# Fitting a Minibinder to a Cryptosporangium Flavoprotein

A surface that mixes exposed hydrophobic groups with charged ones poses a chemical problem: a binder must cover the greasy patches without stranding polar groups away from water. This site on a Cryptosporangium flavoprotein is such a surface, with aromatic rings lying among aspartates and arginines. The starting minibinder has 67 residues and approaches it with two helices and a C-terminal loop.

Target sequence: MSDYLAVVACGSPLAARVHEFATAALDRGWQVRVVATREAMNWVDADAVERVTGVAPLVEQRRPGEPKRFPTPGRVIVCPATFNSINKLATGIMDNYAAGLVCEALSSGTPLTIVPLVSGALWGHPAWAAHLALLQKAGVTLVDVRSGRINDPAPCDDFSREFDPAWLFQ

Starting binder sequence: SAAERNRRRQEVVLRLLADLLASARERYDREGGLSESAARNYARVARILIADYEALGRGEGSYIFNN

Modelled complex:
Amino acid sequence: MSDYLAVVACGSPLAARVHEFATAALDRGWQVRVVATREAMNWVDADAVERVTGVAPLVEQRRPGEPKRFPTPGRVIVCPATFNSINKLATGIMDNYAAGLVCEALSSGTPLTIVPLVSGALWGHPAWAAHLALLQKAGVTLVDVRSGRINDPAPCDDFSREFDPAWLFQ
Amino acid sequence: SAAERNRRRQEVVLRLLADLLASARERYDREGGLSESAARNYARVARILIADYEALGRGEGSYIFNN
């Protein structure tokens, strides 16, 4: 079983704290890689990620012929996960490196935690509840960004200043 | 109303800016200054937040809240 944990950040202000999530995983004995969507890189402190993990955030698709950047992870955490990214994952769209990595984890049953950070306005989209239910039925652990509650996420309109990285390891 | 929602969202953006400044000050104090790289990163995030604040004030779509 791989001792790598991939921390995947999507494009929300909480992504600025992704190096803290990486630290929490390292403190628990994982080897850690940070994967980020292009949108997440508006927030991610890339120097902090490299300082903590020894590797800059991984963003772009591999080019044809490039070797794998790290072993297939034994656990994946998506924090924060945007409305856009969760919907892509639920429909099997993998048009970016981060989505491809997570879709592979979904397909193989790799332990996967997702922290939705989605406004009330978007939470009401007619497909949303079904997409969350699909991911949960597939074995994804959903963690509420405001409370840490397991498999009971709620909308968040203030980007959750109270998020505790320890909630990823309950 | 849409206007009231946008004003509340502007308040969230102002809190994020305050948090960013507090974070930058704490890092400055802890490390005896900011590297040029760290300063650029704080400035980049601040510009995104300010742009979203202004867009909300104009009644336009918000990058931060539309993700």

Every structure and binding effect described here is computed, not measured. Each round tests a variant against the current lead, the best design so far, which at first is the starting binder.

## Round 1: R9Y

Arg9, in the binder's first helix, only grazes target Ala121. The R9Y variant's predicted grip on the target is about the same as before. The tyrosine packs against target Asp157 and hydrogen-bonds to it, while binder Asp19 loses its packing on target Arg161. The gains and losses may cancel, and Arg9 stays.

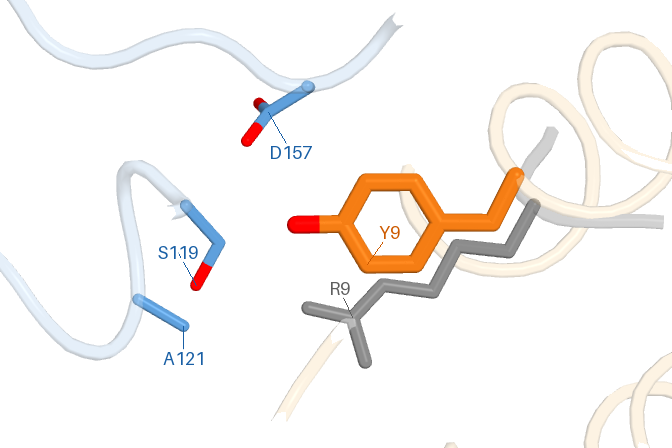
R9Y near target Ser119, Ala121 and Asp157, with the old side chain in gray, the new one in orange and target residues in blue. Dashes in these pictures mark polar contacts in a single prediction; the text counts only contacts that most of the models share.

## Round 2: L49W

Leu49, in the binder's second helix, packs on target Trp43. In the L49W variant, the binder's modelled hold on the target is far weaker. No reliable bound structure emerges, so the new contacts are unknown. A bulky indole probably cannot fit the space that leucine fills, and Leu49 is kept.

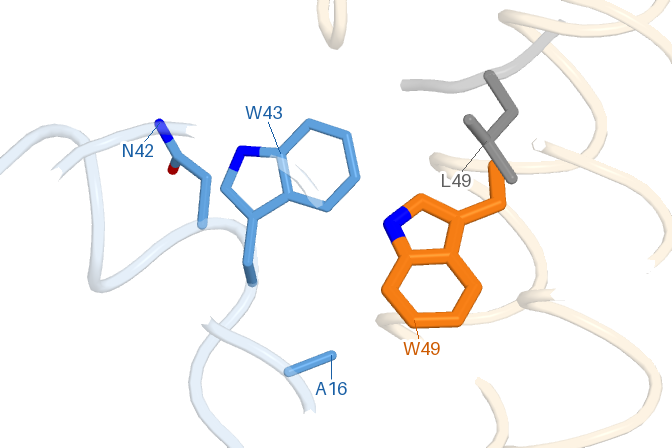
L49W beside target Ala16, Asn42 and Trp43.

## Round 3: R15L

Arg15, in the binder's first helix, lies near another positive charge, target Arg161. After R15L, the binder is predicted to hold on about as tightly as the current lead does. Leucine removes the like-charge pairing and packs on Arg161. The repulsion may cost little to begin with, perhaps because water screens it. Arg15 remains.

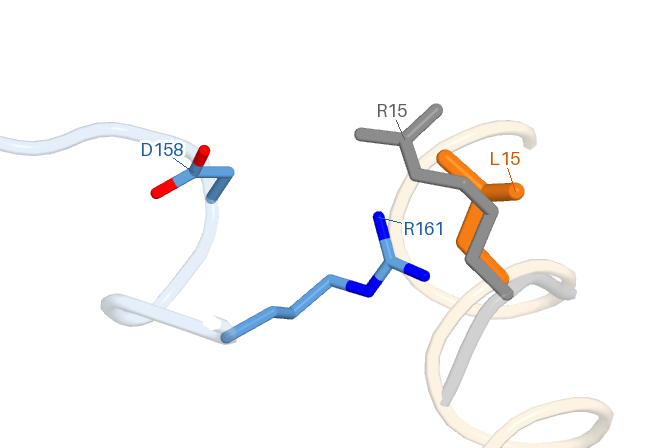
R15L beside target Asp158 and Arg161.

## Round 4: V12A and I64L

Binder Val12, in the first helix, rests on target Asp158 and Phe159, while binder Ile64, in the loop, touches target Trp43 and Phe159. Together, V12A and I64L severely compromise predicted affinity, and the complex cannot be modelled with confidence. Shrinking one side chain and moving the branch of the other could loosen the packing around Phe159, but their effects cannot be separated. Neither is kept.

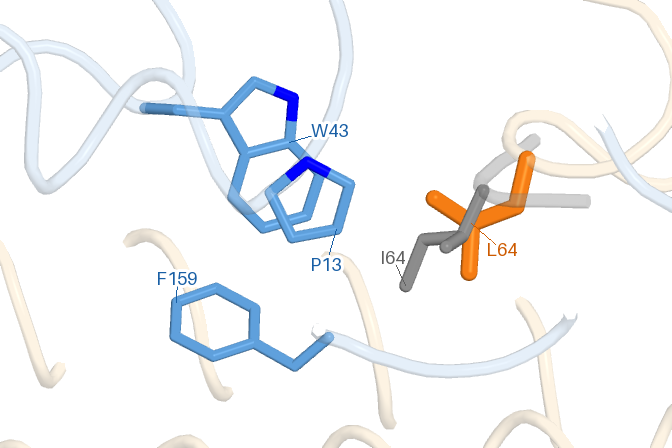
I64L among target Pro13, Trp43 and Phe159.

## Round 5: V12T and F65G

Like binder Val12, Phe65 in the binder's loop packs on target Phe159. V12T and F65G together likely make a far looser binder than the current lead, with no dependable pose predicted. Threonine puts a hydroxyl in place of a methyl group, while glycine removes a ring and makes the backbone more flexible. Either could be responsible, and both are discarded.

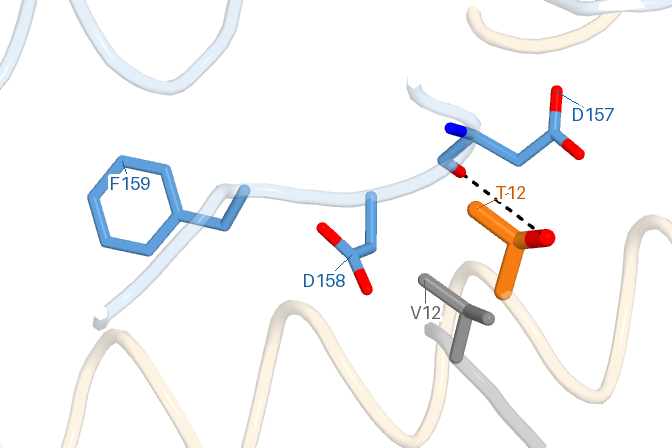
V12T beside target Asp157, Asp158 and Phe159.

## Round 6: R15K and R44F

Binder Arg15 sits near target Arg161, and Arg44, in the binder's second helix, hydrogen-bonds to the backbone of target Met41 and Asn42. The R15K/R44F variant is expected to show far weaker binding than the current lead, and its placement is uncertain. Phenylalanine cannot donate those hydrogen bonds and position 15 has tolerated leucine, so R44F is the likelier cause, though it is not tested alone. Both arginines stay.

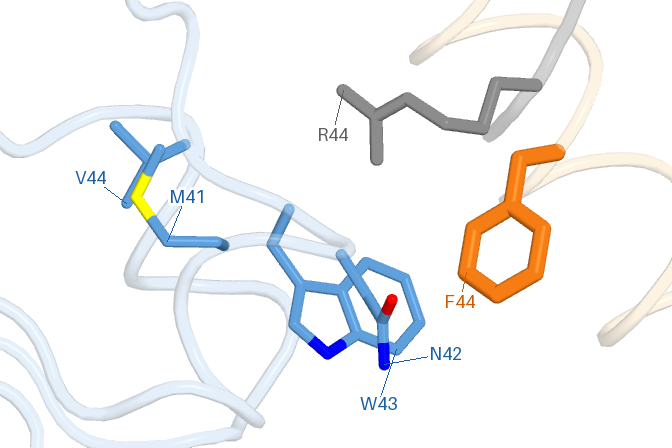
R44F beside target Met41, Asn42, Trp43 and Val44.

## Round 7: V12H

Here binder Val12, which packs on target Asp158 and Phe159, changes by itself. The V12H variant's computed grip is far looser than before, and no convincing complex forms in the model. Histidine is larger and more polar than valine, which suggests a snug, nonpolar space. That reading also fits the paired mutations containing alanine and threonine. Val12 is retained.

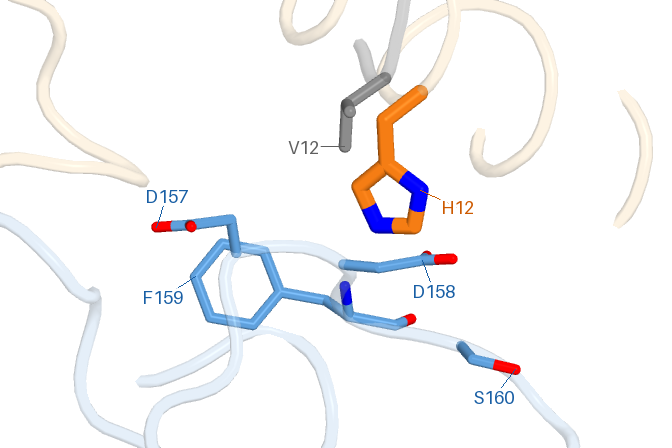
V12H beside target Asp157, Asp158, Phe159 and Ser160.

## Round 8: L49F

Binder Leu49, a neighbour of target Trp43, now becomes phenylalanine. In the L49F variant, the predicted hold on the target is weaker. The ring still packs on Trp43 and also reaches target Pro13, so extra contact need not mean a better fit. Crowding would explain why phenylalanine fares poorly and the larger tryptophan worse still. Leu49 stays.

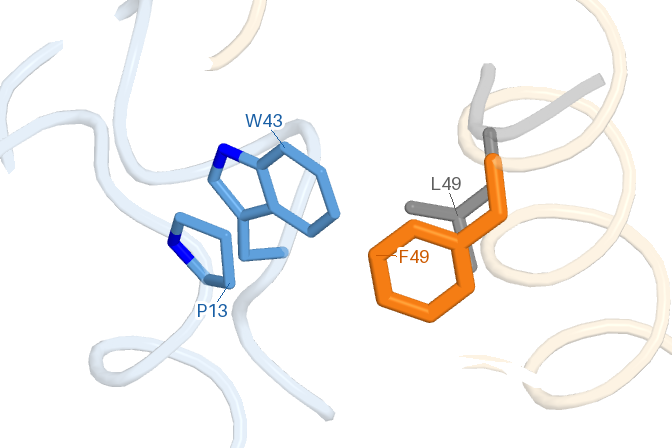
L49F beside target Pro13 and Trp43.

## Round 9: F65L

Binder Phe65 lies against the ring of target Phe159. After F65L, the binder is expected to hold on far more loosely than the current lead does, and its bound position cannot be established. Leucine is hydrophobic too, so the position probably needs the reach or flat face of an aromatic ring. The mutation is dropped.

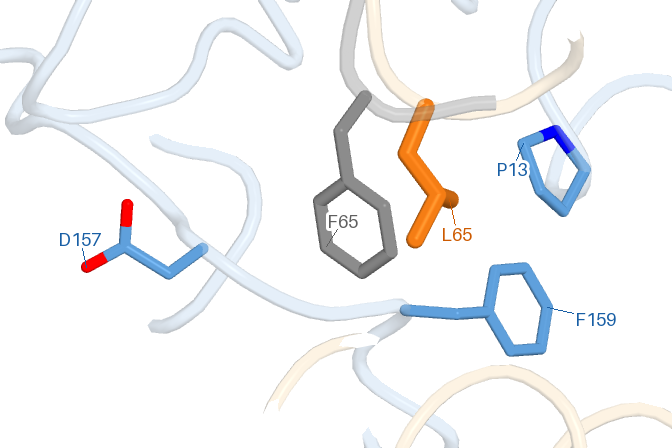
F65L near target Pro13, Asp157 and Phe159.

## Round 10: F65Y

The same binder residue, Phe65, with its contact to target Phe159, is replaced by tyrosine. The F65Y mutation boosts predicted affinity for the target. The ring still packs on Phe159 and now also on target Asp157, whose backbone it engages in a hydrogen bond. Tyrosine seems to preserve the aromatic fit while adding a polar anchor. This variant becomes the current lead.

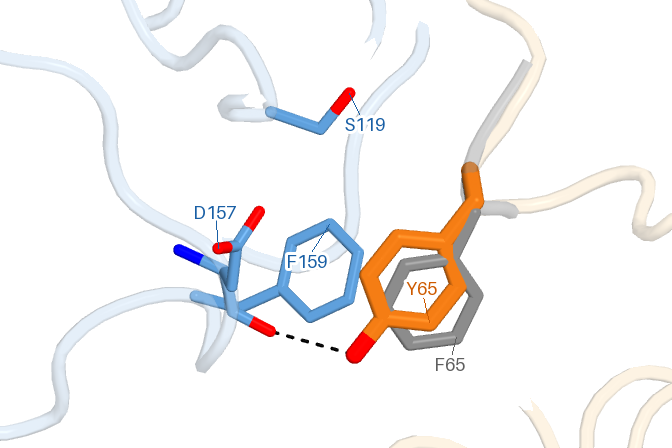
F65Y near target Ser119, Asp157 and Phe159.

## Round 11: N41F

Asn41, in the binder's second helix, makes only glancing contact with target Val44 and Asp45. By the prediction, N41F likely makes a tighter binder than the current lead. Phenylalanine packs on both residues, plausibly covering surface that the small amide leaves open. Nearby, binder Arg44 loses its hydrogen bond to the backbone of target Met41 but gains packing on target Asn42. Phe41 joins Tyr65 in the current lead.

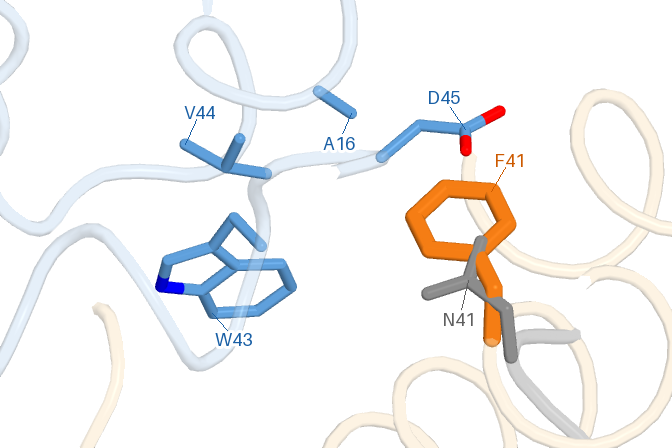
N41F near target Ala16, Trp43, Val44 and Asp45.

## Round 12: L16K

Leu16, in the binder's first helix, packs on target Pro13 and Phe159. The L16K variant is predicted to bind far more weakly than the current lead. Lysine touches Phe159 and target Ser160 but leaves Pro13. Binder Arg15 gains a salt bridge to target Asp158, while binder Asp19 loses its own to target Arg161. A charge probably suits this hydrophobic patch poorly, and Leu16 is kept.

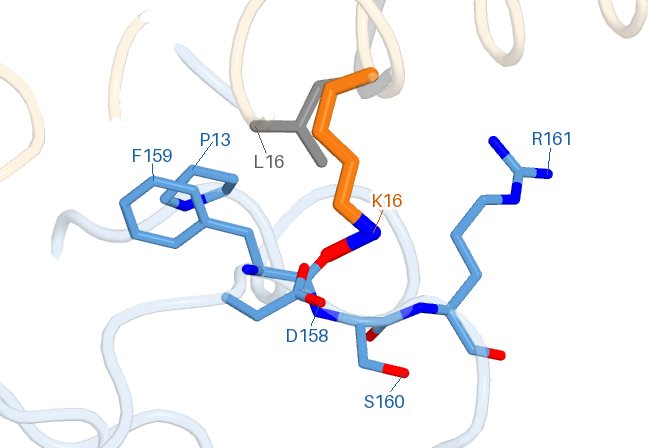
L16K among target Pro13, Asp158, Phe159, Ser160 and Arg161.

## Round 13: Y65D

Binder Tyr65 packs on target Asp157 and Phe159 and hydrogen-bonds to the Asp157 backbone. The Y65D variant's modelled grip is looser than before. Aspartate merely brushes target Leu122 and Phe159, and hydrogen bonds from binder Tyr63 to target Asn42 and from binder Asn67 to target Phe83 disappear. Losing the ring appears to unsettle the surrounding loop. Tyr65 stays.

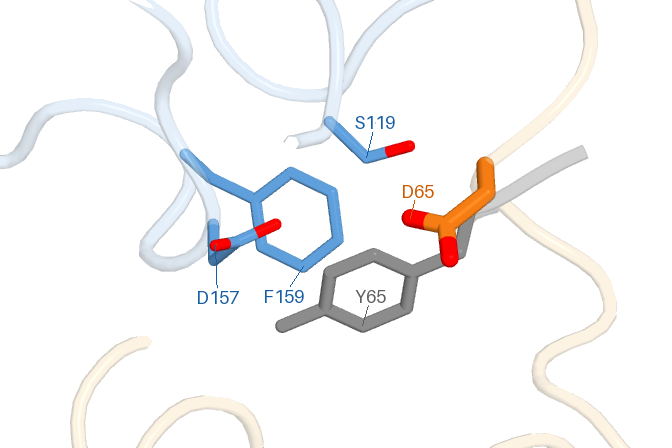
Y65D near target Ser119, Asp157 and Phe159.

## Round 14: F41M

Binder Phe41 covers target Val44 and Asp45. In the F41M variant, the binder's computed hold is weaker. Methionine keeps the contact with Asp45 but loses Val44. Like the original asparagine, it presumably lacks the broad face needed to span both, so Phe41 remains.

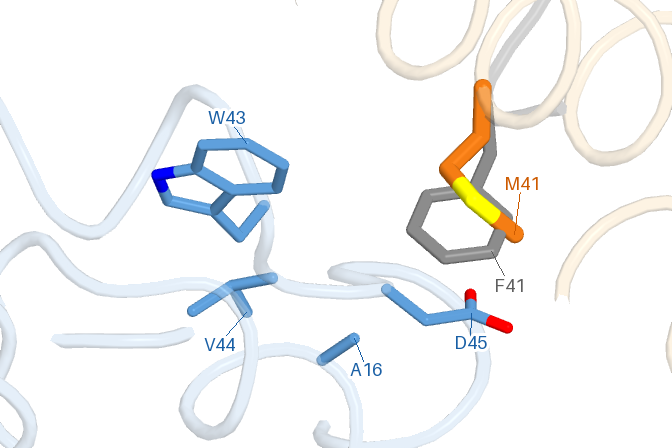
F41M near target Ala16, Trp43, Val44 and Asp45.

## Round 15: N67Q

Asn67, the binder's C-terminal residue, hydrogen-bonds to the backbone of target Gly11, packs on target Thr82 and makes backbone-to-backbone hydrogen bonds with target Phe83 and Asn84. After N67Q, the binder is predicted to hold on about as tightly as the current lead does. Glutamine loses the Gly11 bond, keeps the other contacts and shows a backbone hydrogen bond to Thr82. The main chain may do most of the work here. Asn67 is retained.

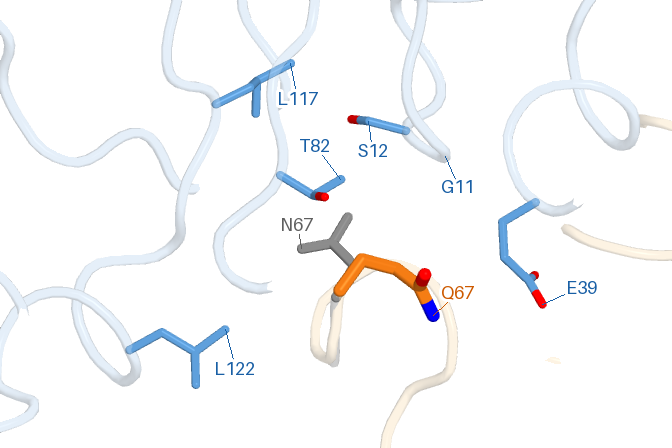
N67Q near target Gly11, Ser12, Glu39, Thr82, Leu117 and Leu122.

## Round 16: Y65R

Binder Tyr65, the partner of target Asp157 and Phe159, is exchanged for arginine. The Y65R mutation severely compromises predicted affinity. Arginine forms no salt bridge with Asp157 and only skims target Gly11. Binder Arg9 moves in on Asp157 and Phe159, but binder Tyr63 and Asn67 lose their hydrogen bonds to target Asn42 and Gly11, respectively. Once again the missing ring is the probable cause, and Tyr65 stays.

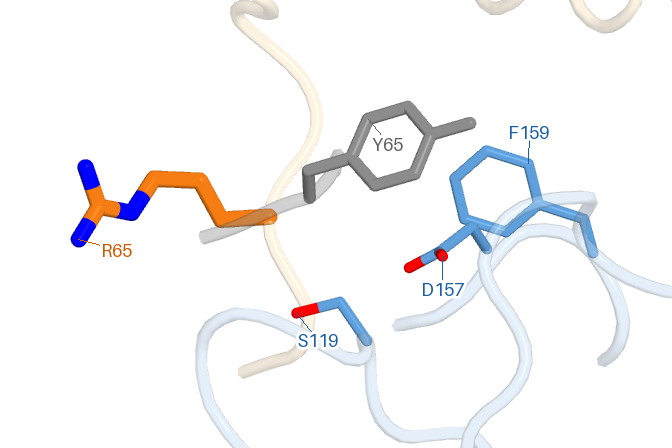
Y65R near target Ser119, Asp157 and Phe159.

## Round 17: V13I and A51E

Neither Val13, in the binder's first helix, nor Ala51, in its second, makes lasting contact with the target. Together, V13I and A51E are expected to make a tighter binder than the current lead. The new residues also stay clear of the target, and binder Arg44 loses its packing on target Asn42, so the contacts do not explain the gain. The binder's own fold might be steadier, but neither mutation can be credited alone. Both enter the current lead.

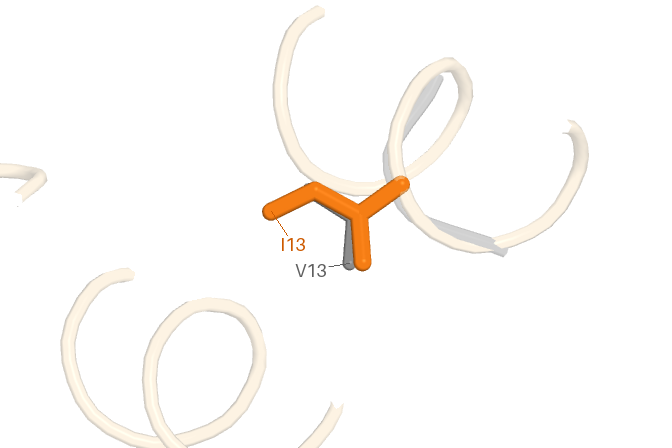
V13I, with no target residue close enough to be drawn.

## Round 18: F41Y and I64Q

Binder Phe41 packs on target Val44 and Asp45, and binder Ile64 now rests on target Pro13, Trp43 and Phe159. The F41Y/I64Q variant is predicted to show far weaker binding than the current lead. Tyrosine keeps the old packing and adds a hydrogen bond to the Trp43 backbone, whereas glutamine finds no stable contact. The binder shifts, and its Val12 and Leu16 come away from Phe159. Loss of the hydrophobic isoleucine is the more plausible cause, although the pairing prevents proof. Neither mutation is kept.

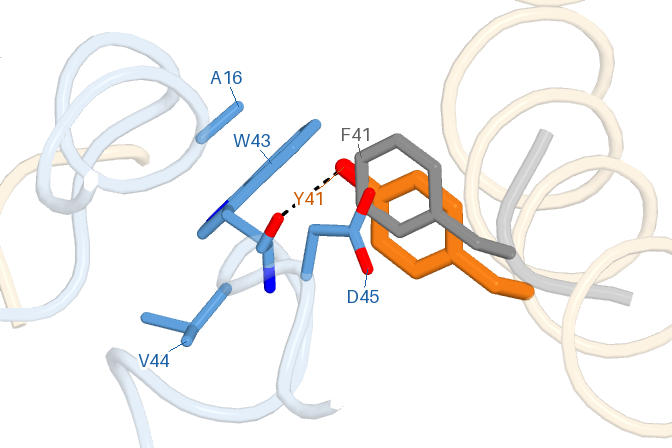
F41Y near target Ala16, Trp43, Val44 and Asp45.

## Round 19: N67V

Binder Asn67 hydrogen-bonds to the backbone of target Gly11, packs on target Thr82, and uses its own backbone to bond with target Thr82, Phe83 and Asn84. The N67V variant's predicted grip is essentially no tighter or looser than before. Valine gives up only the Gly11 bond. As with glutamine, the surviving backbone bonds probably explain the tolerance, and Asn67 stays.

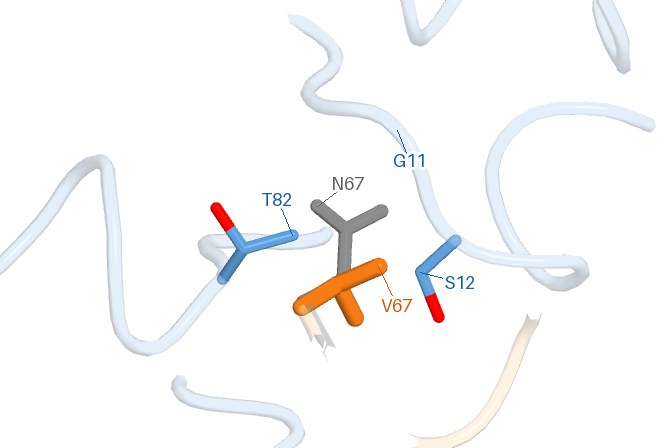
N67V near target Gly11, Ser12 and Thr82.

## What the target asks of a binder

The best design is the lead from round 17, which carries V13I, N41F, A51E and F65Y. It has a confidently modelled interface and is predicted to bind far better than the starting design.

Final binder sequence: SAAERNRRRQEVILRLLADLLASARERYDREGGLSESAARFYARVARILIEDYEALGRGEGSYIYNN

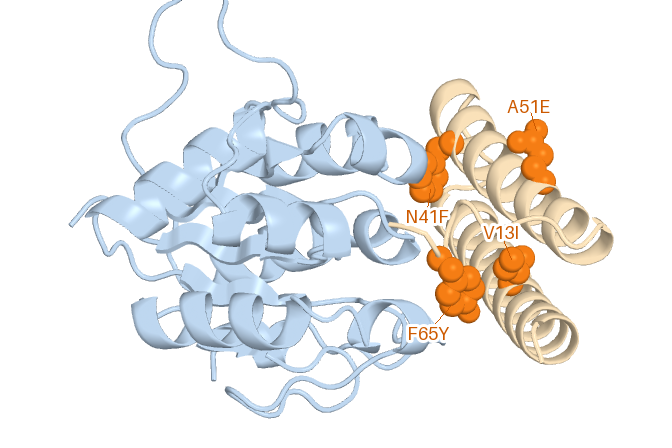
The whole final complex, with the target in pale blue, the binder in pale orange and the side chains that differ from the start as orange spheres.

The predictions favor closely fitted hydrophobic side chains around target Pro13, Trp43 and Phe159. Binder Val12 and Leu16 cover Phe159; binder Val45, Ile48 and Leu49 cover Trp43; and binder Ile64 bridges the two. Aromatic rings are preferred at two binder positions: tyrosine at 65, where it also bonds to the backbone of target Asp157, and phenylalanine at 41, across target Val44 and Asp45.

Polar contacts complete the modelled interface. Binder Asp19 and Arg27 form salt bridges with target Arg161 and Asp45, respectively, binder Ser37 bonds to target Asp47, and binder Arg44 bonds to the target backbone, though none is tested alone. Binder position 67 appears to rely on its main chain. It tolerates the substitutions tried, as do positions 9 and 15 when changed singly, while Ile13 and Glu51 are favored as a pair.

The predictions argue against a large polar residue at binder position 12, a positive charge at 16, aromatic bulk at 49 and loss of the ring at 41 or 65. Less certainly, they discourage replacing binder Arg44 or Ile64. Throughout, they favor a side chain that fits its space over one that simply adds contacts.